# Substitutions in a nanobody against an Lrp/AsnC regulator

The target was an Lrp/AsnC family transcriptional regulator from the Stenosarchaea group, possibly a single domain of it.

Target sequence: MTVAYVLCVVSSGTEKETLDKLSQYDGVTDSFIVYGEYDIVLKIEVDSTDELRKFMTDVVRNIPAIERTTTLITI

Starting nanobody sequence: EVQLVESGGGLVQAGGSLRLSCAASGFTFEIKMTTWYRQAPGKEREWVAAILSDGGPLYADSVKGRFTISRDNSKNTVYLQMNSLKPEDTAVYYCNVFELIGEGYLQAYWGQGTQVTVSS

Residues are numbered sequentially along each chain, without an antibody numbering scheme. The structures were predicted, and every change in binding was computed from them rather than measured.

The site lay mainly on the target's strands. In the starting model, the binder's CDR3 ran alongside target Ile33 to Tyr35, making backbone hydrogen bonds and covering nearby side chains. CDR2 met target Tyr5 and Leu72 to Thr74, while the framework reached Glu37, Tyr38, Thr70 and Leu72. Each variant was made from the best design so far, called the template, and compared with it.

## 1. L58S

The L58S variant was predicted to bind about as strongly as the template, the starting design. Binder Leu58, in CDR2, had rested against target Leu72, Ile73 and Thr74. Serine kept the Leu72 contact and hydrogen-bonded to the backbone of Ile73, so a polar bond may have compensated for the lost nonpolar surface. The template was unchanged.

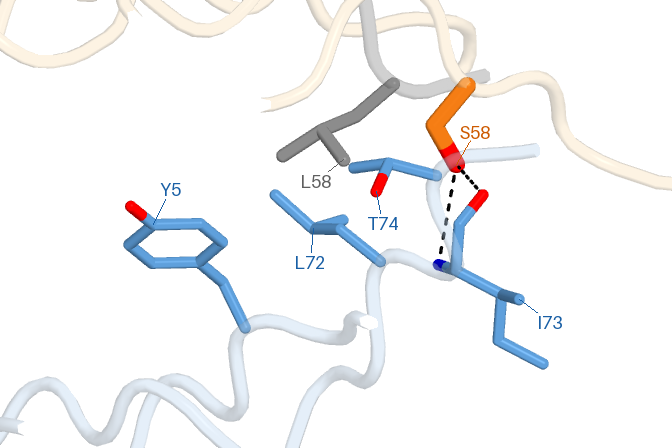
L58S near target Tyr5, Leu72, Ile73 and Thr74, with the old side chain gray, the new one orange and target residues blue. Dashes in these pictures mark polar contacts in a single prediction; the description keeps to bonds found in a majority of the models.

## 2. L52M/F98E

Here L52M/F98E lowered predicted binding. Binder Leu52, in CDR2, had touched target Tyr5, and Phe98, in CDR3, had lain against target Leu7, Val34 and Tyr38. The variant could not be placed reliably, so its contacts were unknown. A charge on that largely nonpolar patch was a plausible cost, but this pair could not separate the two effects. Neither substitution was kept.

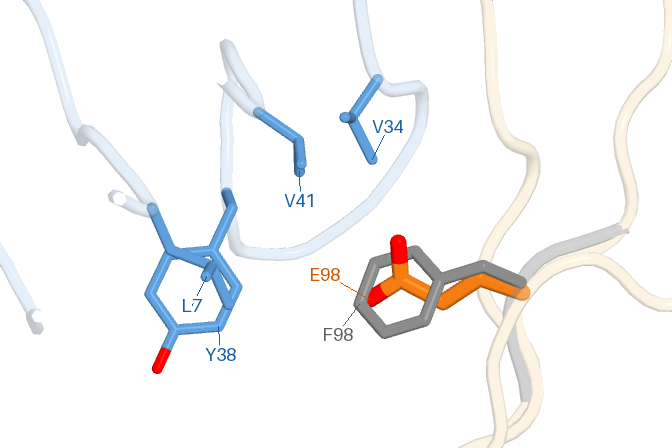
F98E with target Leu7, Val34, Tyr38 and Val41, the variant laid onto the template's pose.

## 3. Y59Q/Y105E

The binder with Y59Q/Y105E was expected to bind more avidly than the template. Position 59, in CDR2, only grazed target Ile73 with either residue. In CDR3, Tyr105 had leaned on target Ile33 and Tyr35; glutamate gave up Ile33 but stayed against Tyr35 and hydrogen-bonded to it. That bond may have helped, although neither substitution was tested alone. Both entered the template.

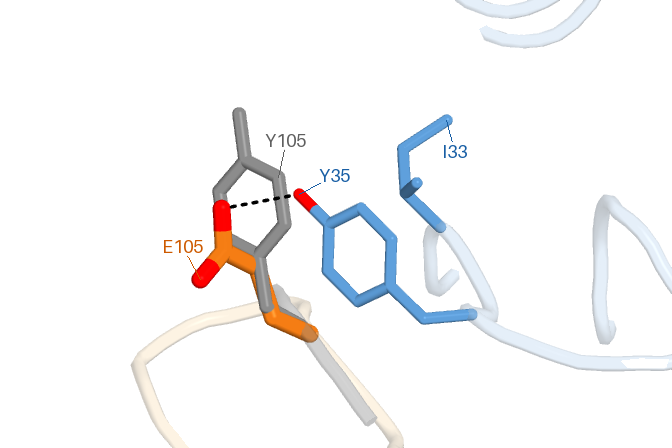
Y105E beside target Ile33 and Tyr35.

## 4. L52M/L58F

In the L52M/L58F variant, the modelled association was weaker than in the template. Methionine at binder position 52 still met target Tyr5. Phe58 retained leucine's contacts with target Leu72, Ile73 and Thr74 and also reached Tyr5. The contacts did not explain the decline, a reminder that touching more residues need not improve a fit. The pair was dropped.

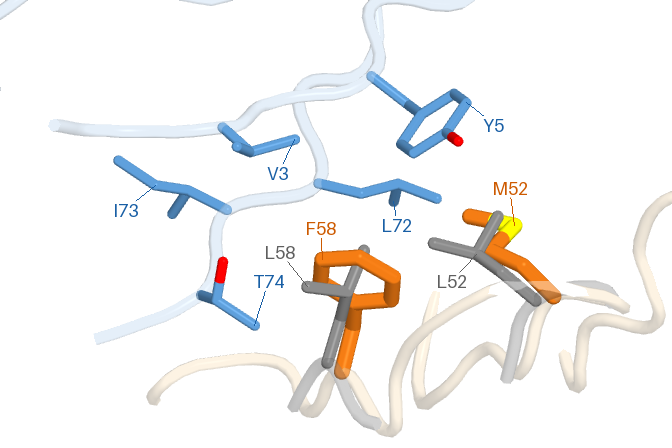
L52M/L58F near target Val3, Tyr5, Leu72, Ile73 and Thr74.

## 5. Q107L

With Q107L in place, the binder fell far short of the template in predicted binding. Gln107, in CDR3, had both lain against target Tyr35 and hydrogen-bonded to its backbone. Leucine preserved the contact, but its side chain cannot form hydrogen bonds. The missing bond probably accounted for the loss, and glutamine stayed.

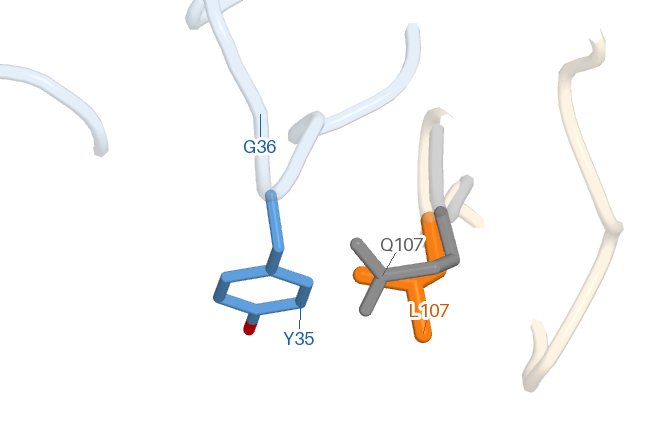
Q107L beside target Tyr35 and Gly36.

## 6. T35R/F98H

The binder bearing T35R/F98H was predicted to engage the target far less tightly than the template did. Binder Thr35, in CDR1, had just brushed target Leu72, while Phe98 had covered the patch around target Leu7 and Val34. No dependable pose emerged. Either a long, charged arginine or a more polar ring could have been unwelcome on these nonpolar surfaces. Both were discarded.

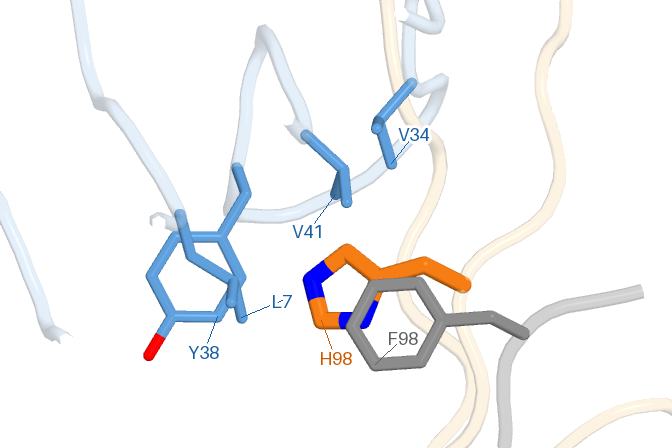
F98H with target Leu7, Val34, Tyr38 and Val41, the variant laid onto the template's pose.

## 7. A108E

The A108E variant was computed to bind more strongly than the template. Ala108, in CDR3, had made a backbone hydrogen bond with target Tyr35. Glutamate kept it, settled against target Gly36 and Glu37, and hydrogen-bonded to the backbone of Glu37 and Tyr38.

Backbone NH groups in a loop are good partners for a carboxylate. That gain apparently outweighed the nearby negative charge of target Glu37, along with the loss of binder Tyr37's hydrogen bond to target Tyr38 and binder Lys64's contact with target Ile75. A108E joined the template.

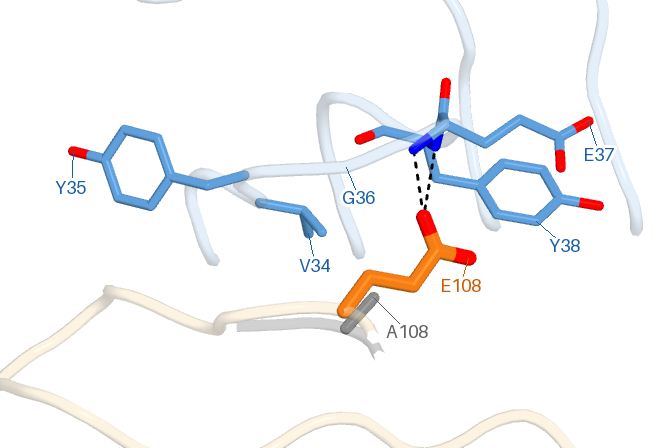
A108E beside target Val34, Tyr35, Gly36, Glu37 and Tyr38.

## 8. L106N

L106N sharply lowered predicted binding. Leu106, in CDR3, had nestled among target Phe32, Val34 and Val41 while its backbone paired with Ile33 and Tyr35. The asparagine variant had no trustworthy pose. Asparagine is close to leucine in size, which suggested that polarity was the problem. Leucine was retained.

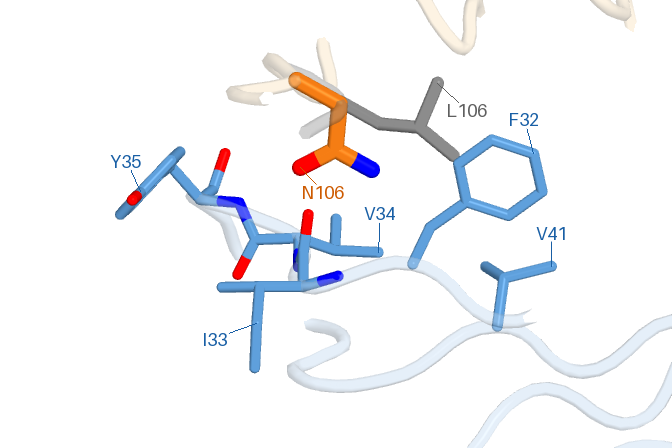
L106N with target Phe32 through Tyr35 and Val41, the variant laid onto the template's pose.

## 9. A50G

The binder with A50G was expected to bind much less avidly than the template. Ala50, in CDR2, had made only glancing contact with target Leu72. Glycine made no consistent contact, and binder Tyr37 regained its hydrogen bond to target Tyr38. These small changes did not explain so large a loss; perhaps glycine's flexibility unsettled the binder's own strand. Alanine remained.

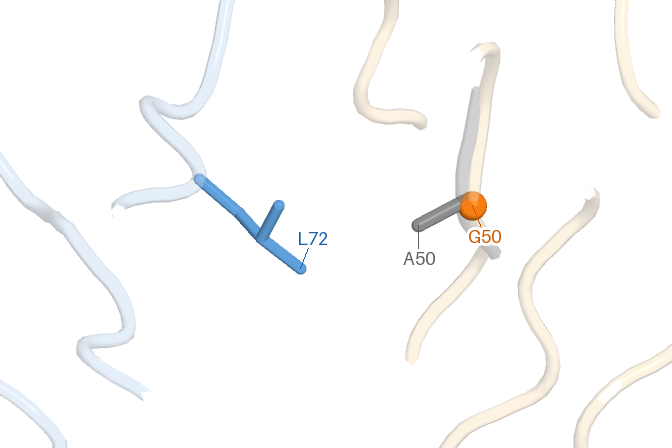
A50G near target Leu72.

## 10. L106S

In the L106S variant, the computed interaction was far weaker than in the template. Serine preserved the backbone bonds to target Ile33 and Tyr35 and still touched Phe32, but no longer reached Val34 or Val41. The binder shifted, and its Leu100 lost contact with target Phe32. Backbone pairing seemed insufficient without a nonpolar side chain filling the adjacent space. The template stood.

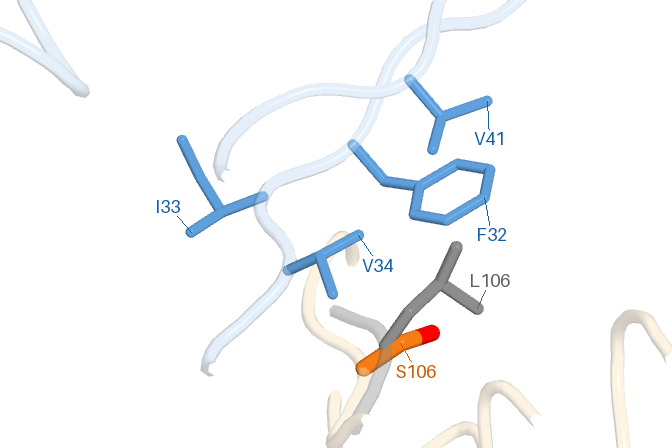
L106S among target Phe32, Ile33, Val34 and Val41.

## 11. M33W

With M33W in place, the binder greatly underperformed the template in predicted binding. Binder Met33, in CDR1, had rested on target Tyr5. The tryptophan variant's position on the target was uncertain. Its rigid double ring may have been too bulky for a space that suited a flexible chain, and methionine was kept.

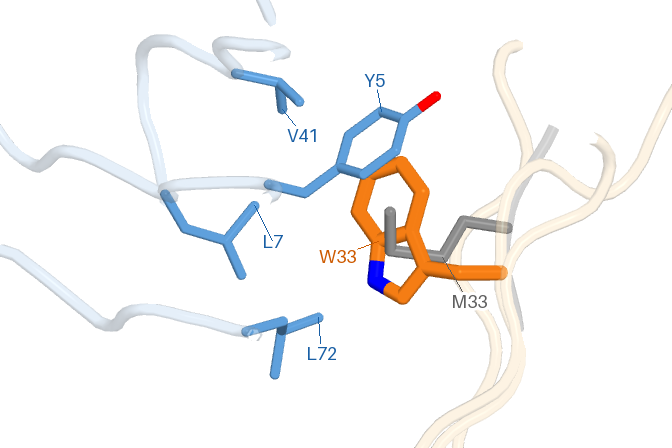
M33W near target Tyr5, Leu7, Val41 and Leu72.

## 12. F98E

The binder bearing F98E alone was modelled as engaging the target far less tightly than the template did. Phe98 had by now been lying against target Leu7, Val34 and Val41, whereas glutamate scarcely reached Val34. Binder Glu108 also lost its bond to the backbone of target Tyr38.

New contacts of binder Leu58 with target Tyr5 and binder Lys64 with target Ile75 did not compensate. F98E was thus unfavorable even without L52M, probably because a carboxylate could not cover the nonpolar patch. It was not kept.

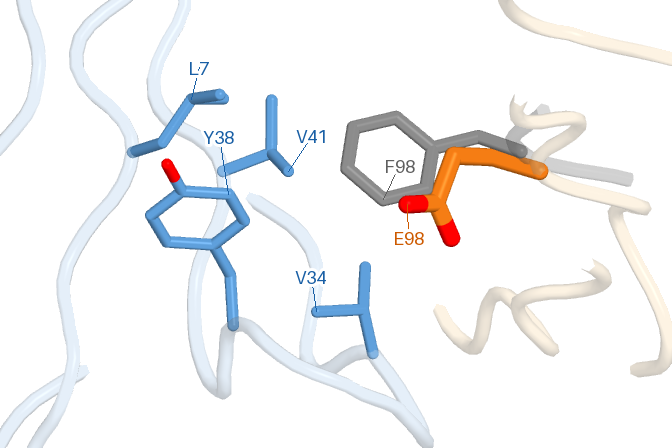
F98E near target Leu7, Val34, Tyr38 and Val41.

## 13. E108Y

The E108Y variant was predicted to bind far less strongly than the template. Binder Glu108 had gripped the backbone of target Glu37 and Tyr38, and the replacement yielded no reliable pose. Even alanine had been accommodated here, so tyrosine's bulk may have hurt in addition to the missing carboxylate. Glutamate stayed.

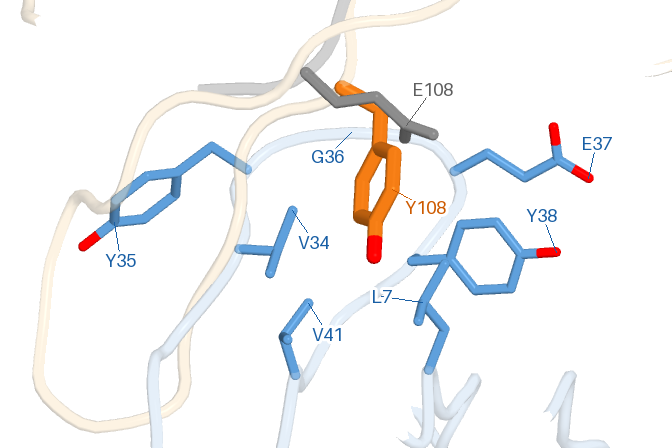
E108Y near target Val34 through Tyr38, the variant laid onto the template's pose.

## 14. L106K

Here L106K caused a large drop in computed binding. The model could not settle on a placement for this variant. In leucine's position, lysine would have brought a charge toward target Phe32, Val34 and Val41. Like asparagine and serine, it pointed to a need for a hydrophobic side chain, and it was set aside.

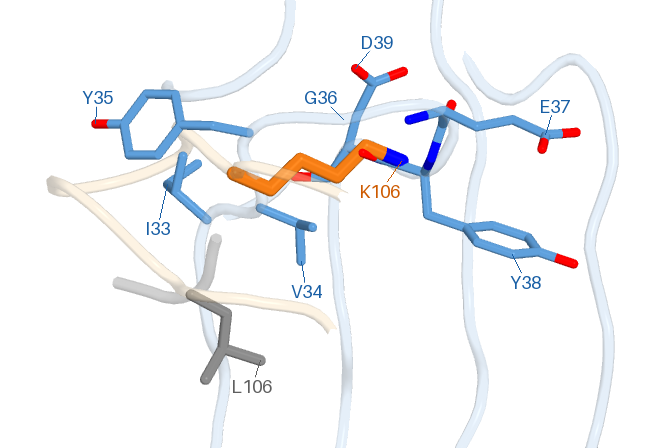
L106K near target Ile33 through Asp39, the variant laid onto the template's pose.

## 15. F98L

The binder with F98L was expected to bind far less avidly than the template. Leucine met target Tyr5 in place of Leu7, Val34 and Val41, suggesting that the binder sat differently. Binder Gln107 no longer lay against target Tyr35, and binder Glu108 lost its bond to the backbone of target Tyr38. Hydrophobicity alone seemed inadequate at position 98; the size and flat shape of phenylalanine probably mattered too. Phe98 remained.

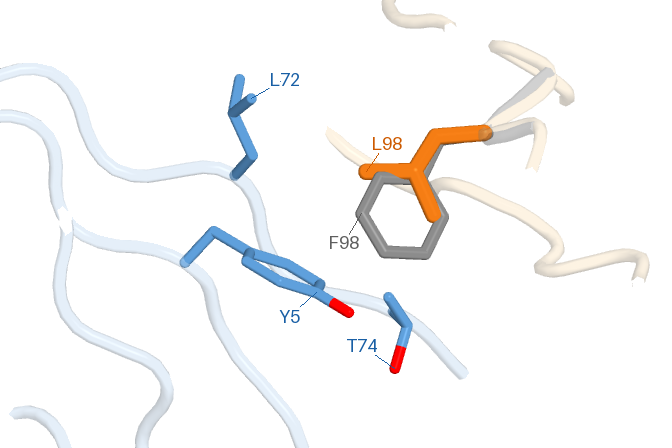
L98 replacing Phe98 (F98L) near target Tyr5, Leu72 and Thr74, with the old binder laid onto the new pose.

## 16. L100R

In the L100R variant, the predicted association was stronger than in the template. Leu100, in CDR3, had lain against target Phe32, which arginine only skimmed. Elsewhere, binder Trp47 gained contact with target Ile73, binder Gln59 formed a backbone hydrogen bond to target Thr74, and binder Glu108 no longer sat close to the charge of target Glu37. Arginine's own contacts did not explain the gain, which may have come from a subtle reseating of the binder. L100R entered the template.

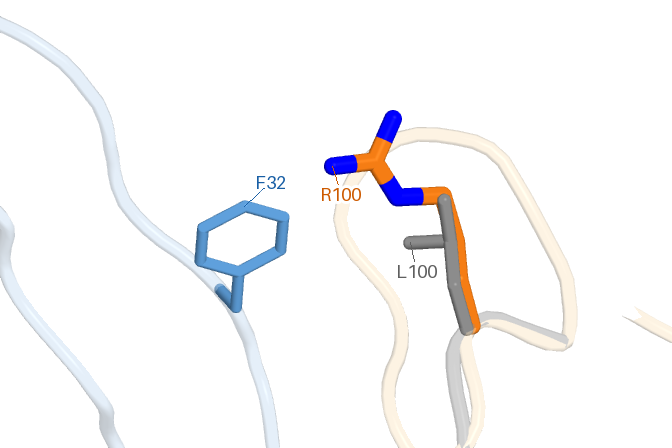
L100R beside target Phe32.

## 17. M33L/L52F

With M33L/L52F in place, predicted binding fell far below the template's. Binder Met33 had touched target Tyr5 and Leu72; leucine met Phe32 instead. Binder Phe52 kept leucine's contact with target Tyr5 and added Phe32, Val41 and Lys43, while binder Asp54 formed a salt bridge with that lysine.

However, binder Trp47 and Lys64 lost their hydrogen bonds to the backbone of target Thr71 and Ile75, respectively, and binder Phe98 left target Leu7. The new contacts apparently came at the expense of better ones, though neither substitution could be blamed individually. The pair was dropped.

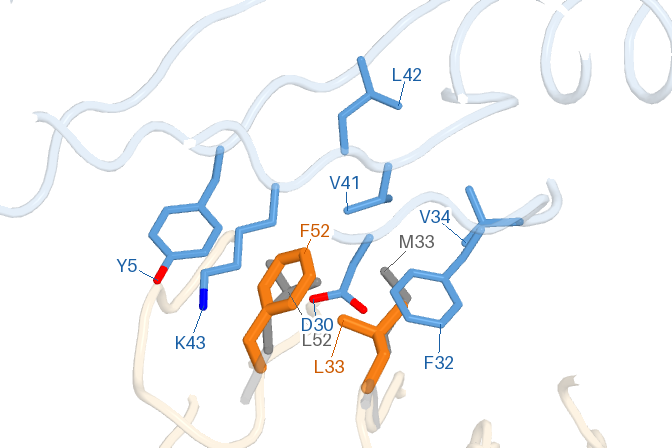
M33L/L52F near target Tyr5, Phe32, Val41 and Lys43, with the old binder laid onto the new pose.

## The resulting design and what the target favored

The best design carried Y59Q/L100R/Y105E/A108E. It was predicted to bind far more strongly than the starting nanobody, with a confidently modelled interface.

Final sequence: EVQLVESGGGLVQAGGSLRLSCAASGFTFEIKMTTWYRQAPGKEREWVAAILSDGGPLQADSVKGRFTISRDNSKNTVYLQMNSLKPEDTAVYYCNVFERIGEGELQEYWGQGTQVTVSS

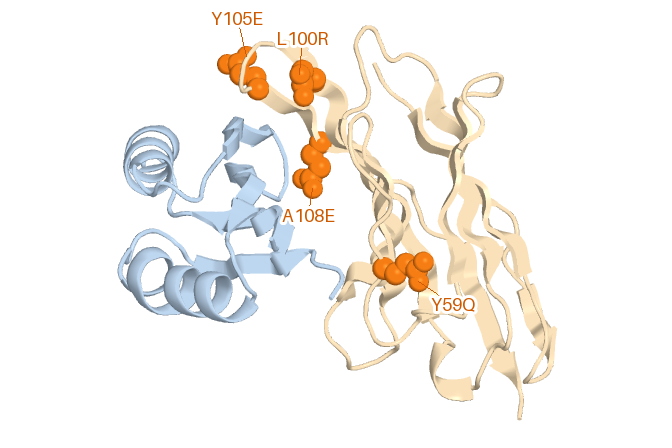
The whole final complex, with the target pale blue, the binder pale orange and side chains that differ from the start as orange spheres.

The predictions favored a CDR3 paired through its backbone with target Ile33 and Tyr35 and anchored by two hydrophobic side chains. Binder Leu106 covered target Phe32, Val34 and Val41, and binder Phe98 covered Leu7, Val34 and Val41. Polar or charged replacements fared poorly at both positions, as did leucine at 98.

Around target Tyr35 to Tyr38, the predictions favored side chains able to hydrogen-bond: glutamine over leucine at binder position 107, and glutamate over alanine or tyrosine at 108. Glu105 fitted this pattern, although its benefit was seen only together with Gln59. Arginine was preferred to leucine at 100, apparently for indirect reasons.

Near target Tyr5 and Leu72, the predictions favored keeping binder Met33, Ala50 and Leu52, while position 58 accepted leucine or serine. Tryptophan at 33, glycine at 50 and the pairs introducing phenylalanine at 52 or 58 were all disfavored. Extra bulk on this side was best avoided, even when it added contacts.